# An antibody interface with a Cro/CI family regulator, residue by residue

The target is a bacterial Cro/CI family transcriptional regulator: MQIIVRLDVMLAKRKMKSKDLAEHIGISTQNLSLLKTGQVRGIRFETLAKICAALECQPGDLLEAVPEE

The starting antibody Fv, numbered sequentially along each chain, is: VH: QITLKESGPTLVKPTQTLTLTCTFSGFSLDTVLSGISWIRQPPGKALEWLALILANGKKRNNPSLKSRLTVTKDTSKNQVVLTMTNMDPVDTATYYCARSYRRYYFEYWGQGTLVTVSS VL: DIQMTQSPSSLSTSVGDRVTITCRASQGIDDDLAWYQQKPGKAPKLLIYEASSLYSGVASRFSGSGSGTDFTFTISSLQPEDVATYFCQQSESDVFTFGQGTKLEIK

Predicted starting complex, target first:
């Protein structure tokens, strides 16, 4: 099982740019970009909660477990 | 209904400090993604963005004026306050507060208040 | 700062005519562009956001297009109530900037 980050889907649903999300939740655009591309080893629950609040969604909307290829 | 209204003095002498209050209703500045900007328009001239304050407390000031500008909020009163020091006749303008949500275009504006700086 | 240059600075035309106003950014701003209408003594009114999206409640004769540096605002058939100044605003950079405006009049 691997975790796929679906942040781009939620950004599109909420008509939000990633740079603007980063500003509203108080993280760097670089850190948000790494999360967006799945180039992170983890995400803090505090950050996850801020993203969920900003995008009006649940953690399961942002993270999906899928079978490995 | 979302509304905003600017209040404060309409005549200020050079070197004095201007304080303007934006009072709004129909939304809370505690709501994530909300922001209030101050924007001014000298008579017959283009609009100039001055400052932004976000729900999370982050602020931006126009760097051409940054040492003169302070923006603060009181979310319990639905107010944002702009303070601008060392006023000069070139600062004569109509001052607006405007709301943004998610992205930085301004869907709701106050009616504006004309501030004249003269002796 | 990103400079926004509008063309023309003023325009006089007839009811029913197609109106075209352009806005050029001094550097790329993607689709971070809005168009506003301002009547004398009034606050600006948002018409178009994200370069081409019509804001809720705005008449369908208004439209916008473009991306990057070159943007166009169009009124398909000018109405008497459309007499106003129109201007663009970019939000790509940390400092938001506005075009100088285009004053639209009826002959």
């Amino acid at each position: 099982m691997q975790i796929i980050v679906r942040l781009d889907v939620m950004l599109a649903k909420r008509k939000m740019k990633s740079k603007d999300l980063a500003e509203h939740i108080g993280i760097s655009t670089q850190n948000l970009s790494l999360l967006k591309t799945g180039q992170v080893r983890g995400i803090r629950f505090e950050t996850l909660a801020k993203i969920c609040a900003a995008l009006e969604c649940q953690p399961g909307d942002l993270l999906e477990a899928v079978p490995e290829e | 209904q979302i509304t905003l209204k600017e209040s404060g003095p309409t005549l200020v002498k050079p070197t004095q400090t201007l304080t303007l209050t934006c009072t709004f209703s129909g939304f809370s500045l505690d709501t994530v993604l909300s922001g209030i900007s101050w924007i001014r328009q000298p008579p017959g001239k283009a609009l100039e963005w001055l400052a932004l304050i976000l729900a999370n407390g982050k602020k931006r000031n126009n760097p051409s004026l940054k040492s003169r500008l302070t923006v603060t909020k009181d979310t319990s009163k639905n107010q944002v306050v702009l303070t601008m020091t060392n006023m000069d006749p070139v600062d004569t303008a109509t001052y607006y507060c405007a709301r943004s949500y998610r992205r930085y275009y301004f869907e709701y504006w106050g009616q504006g208040t004309l501030v004249t700086v003269s002796s | 700062d990103i400079q926004m240059t509008q063309s023309p600075s003023s325009l006089s035309t007839s009811v029913g005519d197609r109106v075209t106003i352009t806005c050029r950014a001094s550097q790329g701003i993607d689709d971070d562009l809005a168009w506003y209408q301002q009547k004398p003594g009034k606050a600006p009114k948002l018409l178009i956001y994200e370069a081409s999206s019509l804001y809720s409640g705005v008449a369908s004769r208004f439209s916008g297009s473009g991306s990057g540096t070159d943007f166009t605002f169009t009124i398909s058939s000018l109405q008497p109530e459309d007499v106003a100044t129109y201007f663009c605003q970019q939000s790509e950079s940390d400092v938001f900037t506005f075009g100088q405006g285009t004053k639209l009049e009826i002959k």

All structures and effects on binding here are computed predictions, not measurements.

## The heavy loops and the light chain's acidic patch

The first variant makes four substitutions: heavy Leu54 to Tyr, heavy Arg102 to Asp, light Asp31 to Trp and light Tyr49 to Trp. Compared with the starting design, our initial running best, it produces far looser predicted binding. Originally, heavy Leu54 rests against target Glu23 and His24, while heavy Arg102 and light Asp31 form salt bridges with target Glu56 and Lys17, respectively. Broken charge pairs and added bulk could both hurt, but the variant cannot be placed reliably enough to tell.

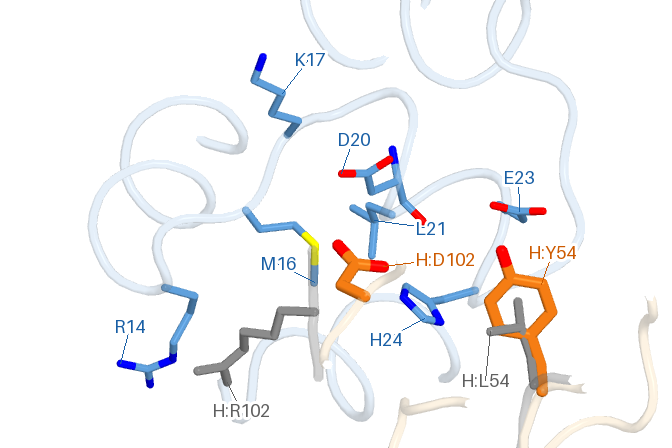
Heavy Arg102 to Asp and Leu54 to Tyr are overlaid on the earlier pose near target Met16, Glu23 and His24, with old side chains gray, new ones orange and target residues blue. Only one of the repeated predictions is pictured each time, with dashes for its possible hydrogen bonds; the description keeps to bonds found in a majority of the models.

With heavy Arg60 to Asn and light Asp31 to Met, the antibody is predicted to bind far less tightly than the running best. The original residues pair with target Glu23 and Lys17, respectively. The new contacts are uncertain, but neutral replacements cannot keep those salt bridges, which plausibly explains the loss.

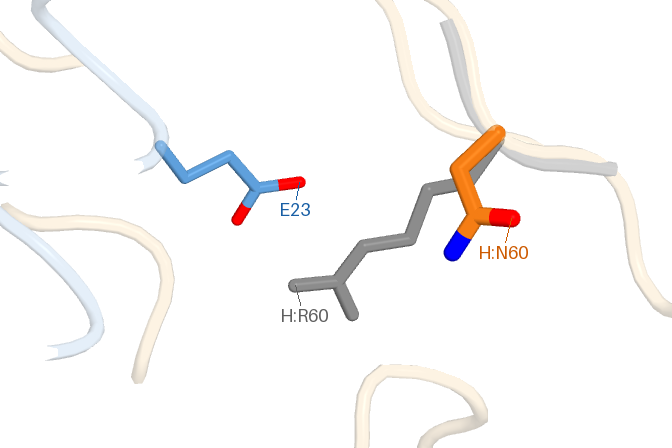
Heavy Arg60 to Asn is overlaid on the earlier pose beside target Glu23.

Next come heavy Leu33 to Phe and, in the light chain, Asp30 to Trp, Asp32 to Glu and Glu92 to Tyr. Between this variant and the running best, the better predicted binder is the running best, by far. Heavy Leu33 nestles against target Met16, His24 and Ala54, and the light-chain acids engage target Lys17 and Lys19. No dependable arrangement emerges, perhaps because aromatic rings fit poorly and strip away useful negative charge.

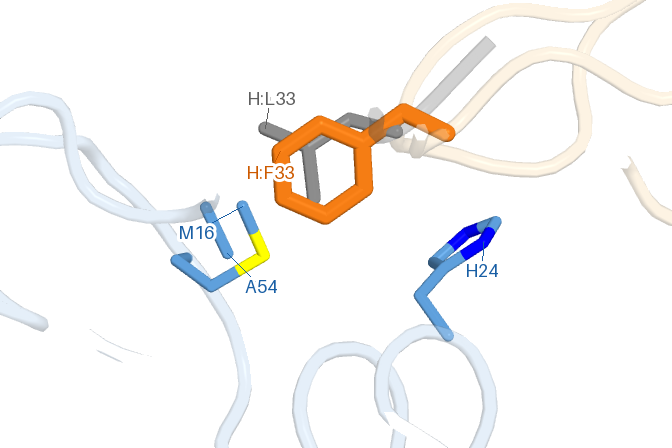
Heavy Leu33 to Phe is shown with target Met16, His24 and Ala54.

Changing heavy Leu33 to Trp, Leu54 to His, Arg60 to His and Arg102 to Tyr is likely very detrimental to predicted binding. Rings replace both leucines around target His24 and the arginines that pair with target Glu23 and Glu56. Shape and charge change together, and the binding geometry is unresolved, so no single substitution takes the blame.

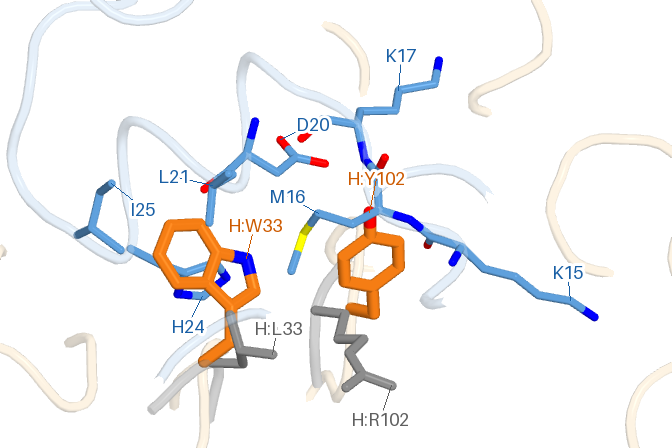
Heavy Arg102 to Tyr and Leu33 to Trp are overlaid on the earlier pose near target Met16 and His24.

After heavy Leu33 to Thr, heavy Arg60 to Ser, light Glu50 to Leu and light Ser91 to Asn, computed affinity turns out much lower. The original light residues only graze target Lys15 and Lys19. The heavy positions seem to have more to lose, namely nonpolar packing and a salt bridge to target Glu23, although the variant's placement is too uncertain to check.

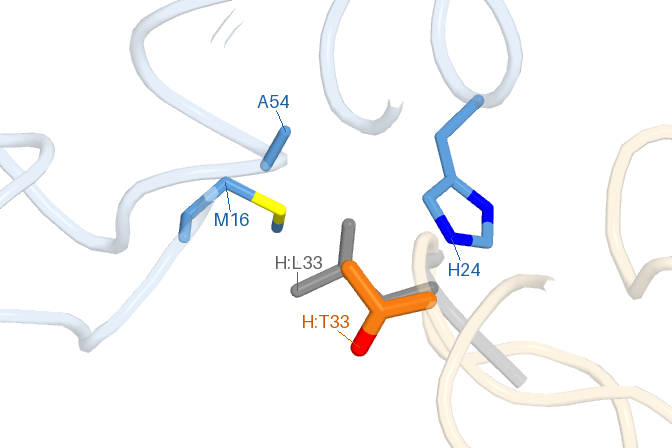
Heavy Leu33 to Thr is overlaid on the earlier pose against target Met16, His24 and Ala54.

## Around the target's alanines and lysines

Heavy Val32 to Ile with heavy Lys58 to His produces predicted binding about equivalent to the running best. The longer isoleucine reaches target Ala53 as well as Ala54. Histidine stays against target Glu23 but trades lysine's salt bridge for a hydrogen bond. The effects may cancel or may both be small, and the starting design stays in place.

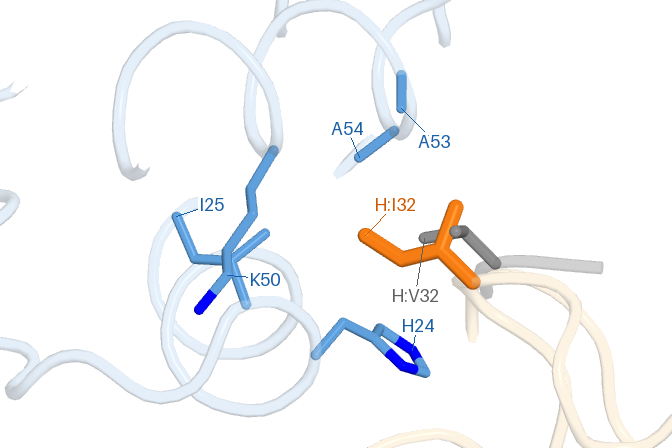
Heavy Val32 to Ile is shown near target Lys50, Ala53 and Ala54.

The variant with light Asp32 to Gln and light Glu92 to Asp is expected to bind less tightly than the running best. Light Asp32 normally bridges to target Lys17 and Lys19, and light Glu92 also pairs with that Lys19. Neutralizing one acid and shortening the other could weaken this network, though the new contacts cannot be assigned.

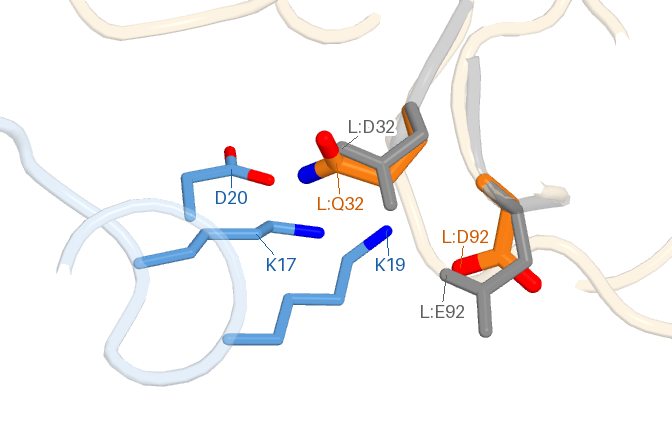
Light Glu92 to Asp and Asp32 to Gln are overlaid on the earlier pose near target Lys17, Lys19 and Asp20.

Now heavy Val32 to Ile is paired with heavy Arg102 to Gly. Of the two designs, the variant is by far the better predicted binder, and it becomes the running best. Isoleucine lies against target Lys50, Ala53 and Ala54. Glycine keeps the backbone hydrogen bond to target His24 while giving up arginine's contacts with target Met16 and Glu56.

Elsewhere, light Glu92 loses its backbone hydrogen bond to target Lys19, and light Asp32 approaches the like-charged target Asp20. These contacts hardly explain so large a gain. Possibly the small, flexible glycine lets the loop settle more comfortably.

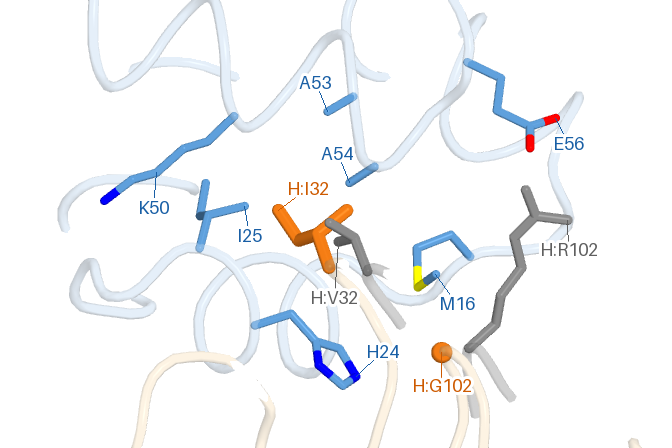
Heavy Arg102 to Gly and Val32 to Ile are shown with target Met16, His24, Lys50, Ala53, Ala54 and Glu56.

Adding heavy Ser34 to Val, heavy Gly35 to Ser, light Glu50 to Tyr and light Ser52 to Asp is likely beneficial for predicted binding, and all four carry forward. Only light position 50 steadily touches the target, lying against its Lys15 both before and after. Light Glu92 also regains its backbone hydrogen bond to target Lys19. Tyrosine's ring may suit lysine's long side chain, or the other substitutions may shape the loops indirectly.

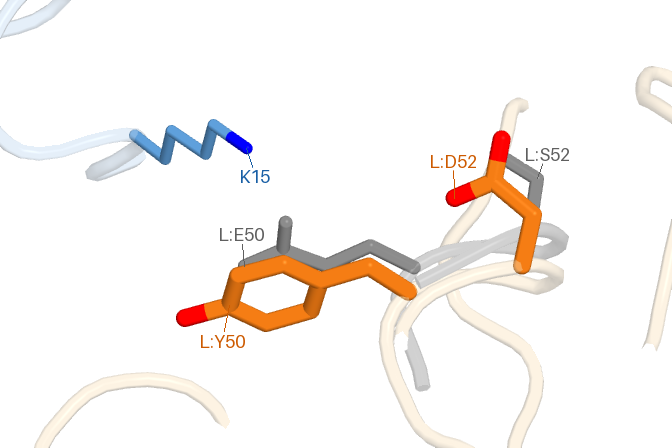
Light Glu50 to Tyr and Ser52 to Asp are shown with target Lys15.

## The surface around target His24

Following heavy Ile32 to Val, Leu33 to Gly and Lys58 to Arg, plus light Glu92 to Asp, modelled affinity is far lower than for the running best. Valine no longer reaches target Lys50, glycine only brushes target His24, and arginine touches target Glu23 without a salt bridge. New polar contacts, including a bridge from light Asp92 to target Lys17, apparently cannot make up for these losses.

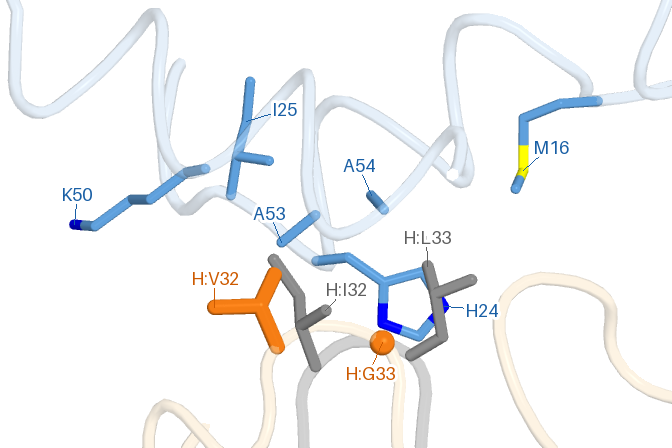
Heavy Ile32 to Val and Leu33 to Gly are shown with target Met16, His24, Lys50 and Ala54.

Substituting heavy Leu33 to Trp, Asn56 to Arg, Lys58 to Asn and Arg103 to Glu produces far looser predicted binding. In the running best, heavy Asn56 hydrogen-bonds to the target backbone at Glu23 and His24, and heavy Arg103 does so at Lys15. Glutamate might seem a better neighbor for target Lys17, but it cannot donate arginine's hydrogen bond. With no trustworthy placement for the variant, the cause remains open.

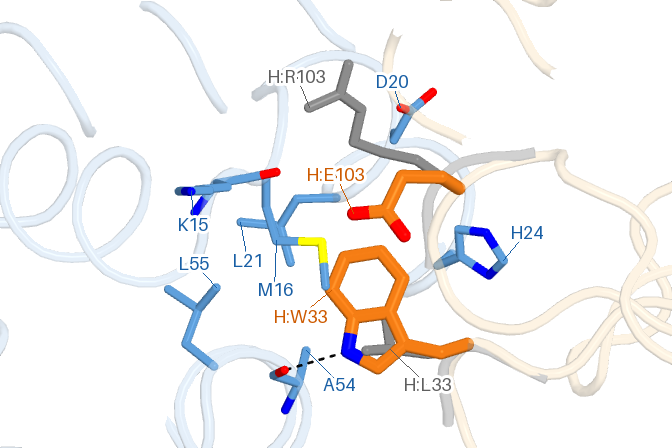
Heavy Leu33 to Trp and Arg103 to Glu are shown near target Lys15, Met16, His24 and Ala54.

A variant carrying heavy Ile32 to Tyr, Leu54 to Trp, Asn56 to Asp and Gly102 to Thr is predicted to bind much less tightly than the running best. Aspartate lacks asparagine's hydrogen-bond donor, and the other substitutions add bulk near the target's alanines and His24. Crowding is plausible, but the variant's own contacts are unresolved.

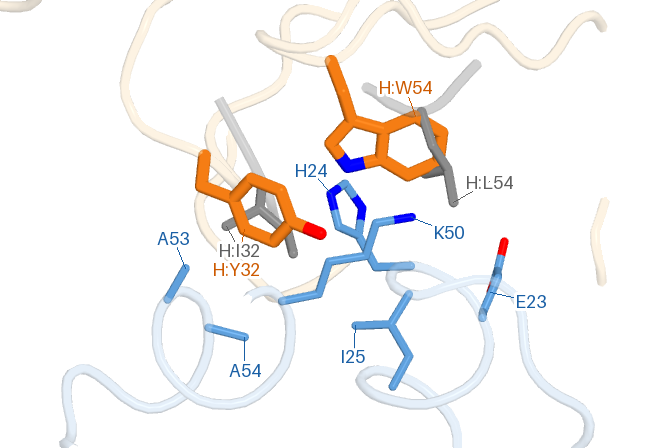
Heavy Ile32 to Tyr and Leu54 to Trp are shown near target Glu23, His24, Ala53 and Ala54.

## Target Glu23 and the third heavy loop

Between the running best and a variant with heavy Arg60 to Tyr and light Asp30 to Glu, the prediction strongly favors the running best. Glutamate preserves the salt bridge to target Lys17, whereas tyrosine scarcely reaches target Glu23. Heavy Lys58 also stops packing against that glutamate, and light Glu92 loses its hydrogen bond to target Lys19. The missing arginine salt bridge is the likelier cause.

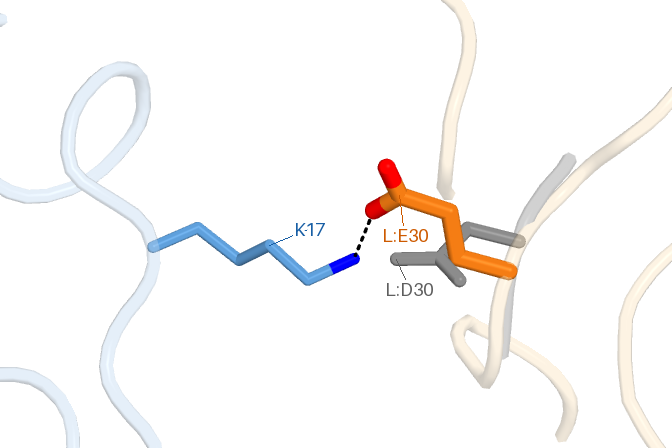
Light Asp30 to Glu is shown beside target Lys17.

Heavy Lys58 to His with heavy Gly102 to Arg is likely very detrimental to predicted binding. Histidine again hydrogen-bonds to target Glu23. Arginine recovers its contacts with target Met16 and Glu56 and bonds to the backbone of target Arg14, but sits near that residue's positive charge, while heavy Ile32 loses target Lys50. Since the histidine appeared earlier in a neutral variant, suspicion falls on arginine, despite its extra contacts.

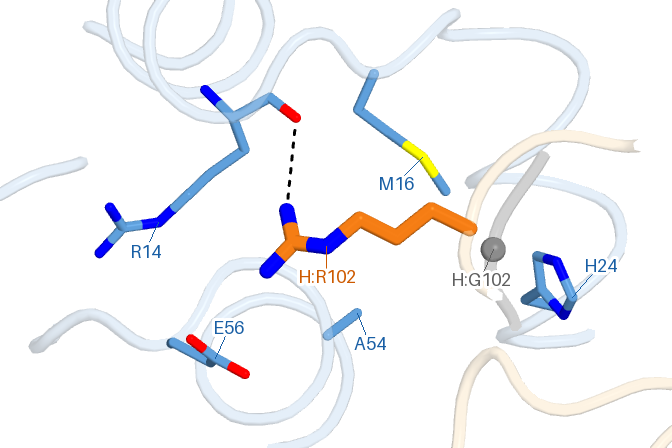
Heavy Gly102 to Arg is shown with target Arg14, Met16, His24 and Glu56.

After heavy Lys58 to His, heavy Gly102 to Lys, light Glu92 to Tyr and light Val95 to Pro, computed affinity turns out far lower. Histidine again forgoes the salt bridge to target Glu23, tyrosine keeps the backbone bond to target Lys19, and proline makes no steady contact. Lysine now lies against target Met16, while heavy Arg103 loses that contact and heavy Tyr104 loses its packing against target Asp20 and His24. A long side chain at heavy 102 may displace its neighbors.

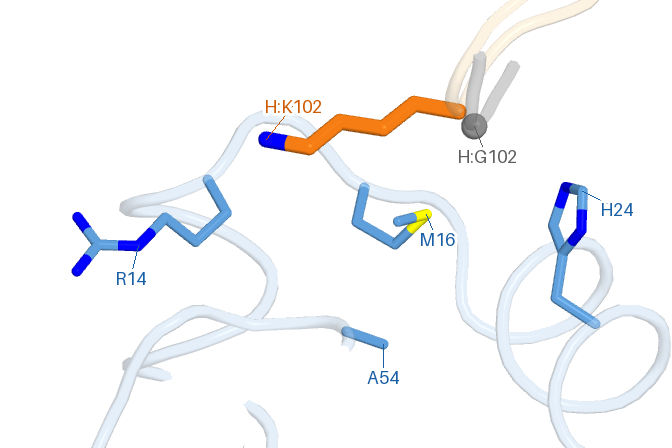
Heavy Gly102 to Lys is shown with target Arg14, Met16 and His24.

## The whole interface

The best design overall has this sequence: VH: QITLKESGPTLVKPTQTLTLTCTFSGFSLDTILVSISWIRQPPGKALEWLALILANGKKRNNPSLKSRLTVTKDTSKNQVVLTMTNMDPVDTATYYCARSYGRYYFEYWGQGTLVTVSS VL: DIQMTQSPSSLSTSVGDRVTITCRASQGIDDDLAWYQQKPGKAPKLLIYYADSLYSGVASRFSGSGSGTDFTFTISSLQPEDVATYFCQQSESDVFTFGQGTKLEIK

It carries heavy Ile32, Val34, Ser35 and Gly102 with light Tyr50 and Asp52, and is predicted to bind far better than the start, with a confidently modelled interface.

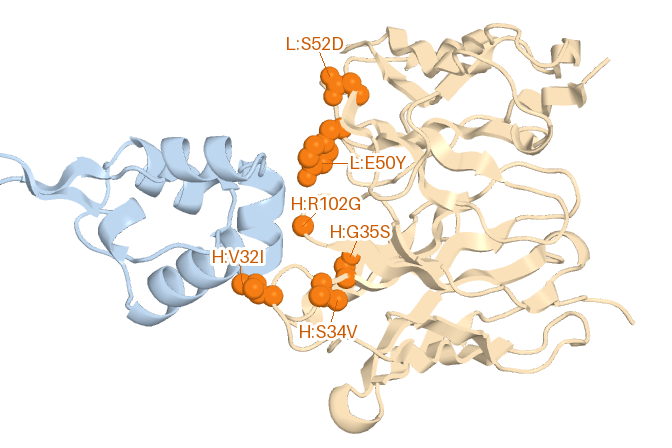
The final complex shows the target in pale blue and the binder in pale orange, with substituted side chains as orange spheres.

The predictions favor medium-sized aliphatic residues at heavy 32, 33 and 54, covering the target's Met16, His24, Ala53 and Ala54. They favor glycine at heavy 102, where the backbone supplies the hydrogen bond and neighboring Arg103 and Tyr104 do the packing. Heavy Asn56 bonds to the target backbone, and light Tyr50 rests against target Lys15.

Around this core, they favor matched charges: heavy Lys58 and Arg60 for target Glu23, and light Asp30, Asp31 and Asp32 for target Lys17. They argue against removing those charges, putting rings at heavy 32, 33 or 54, shrinking heavy Leu33, or enlarging heavy Gly102. Because every variant combines substitutions, each preference is an inference from the overall pattern.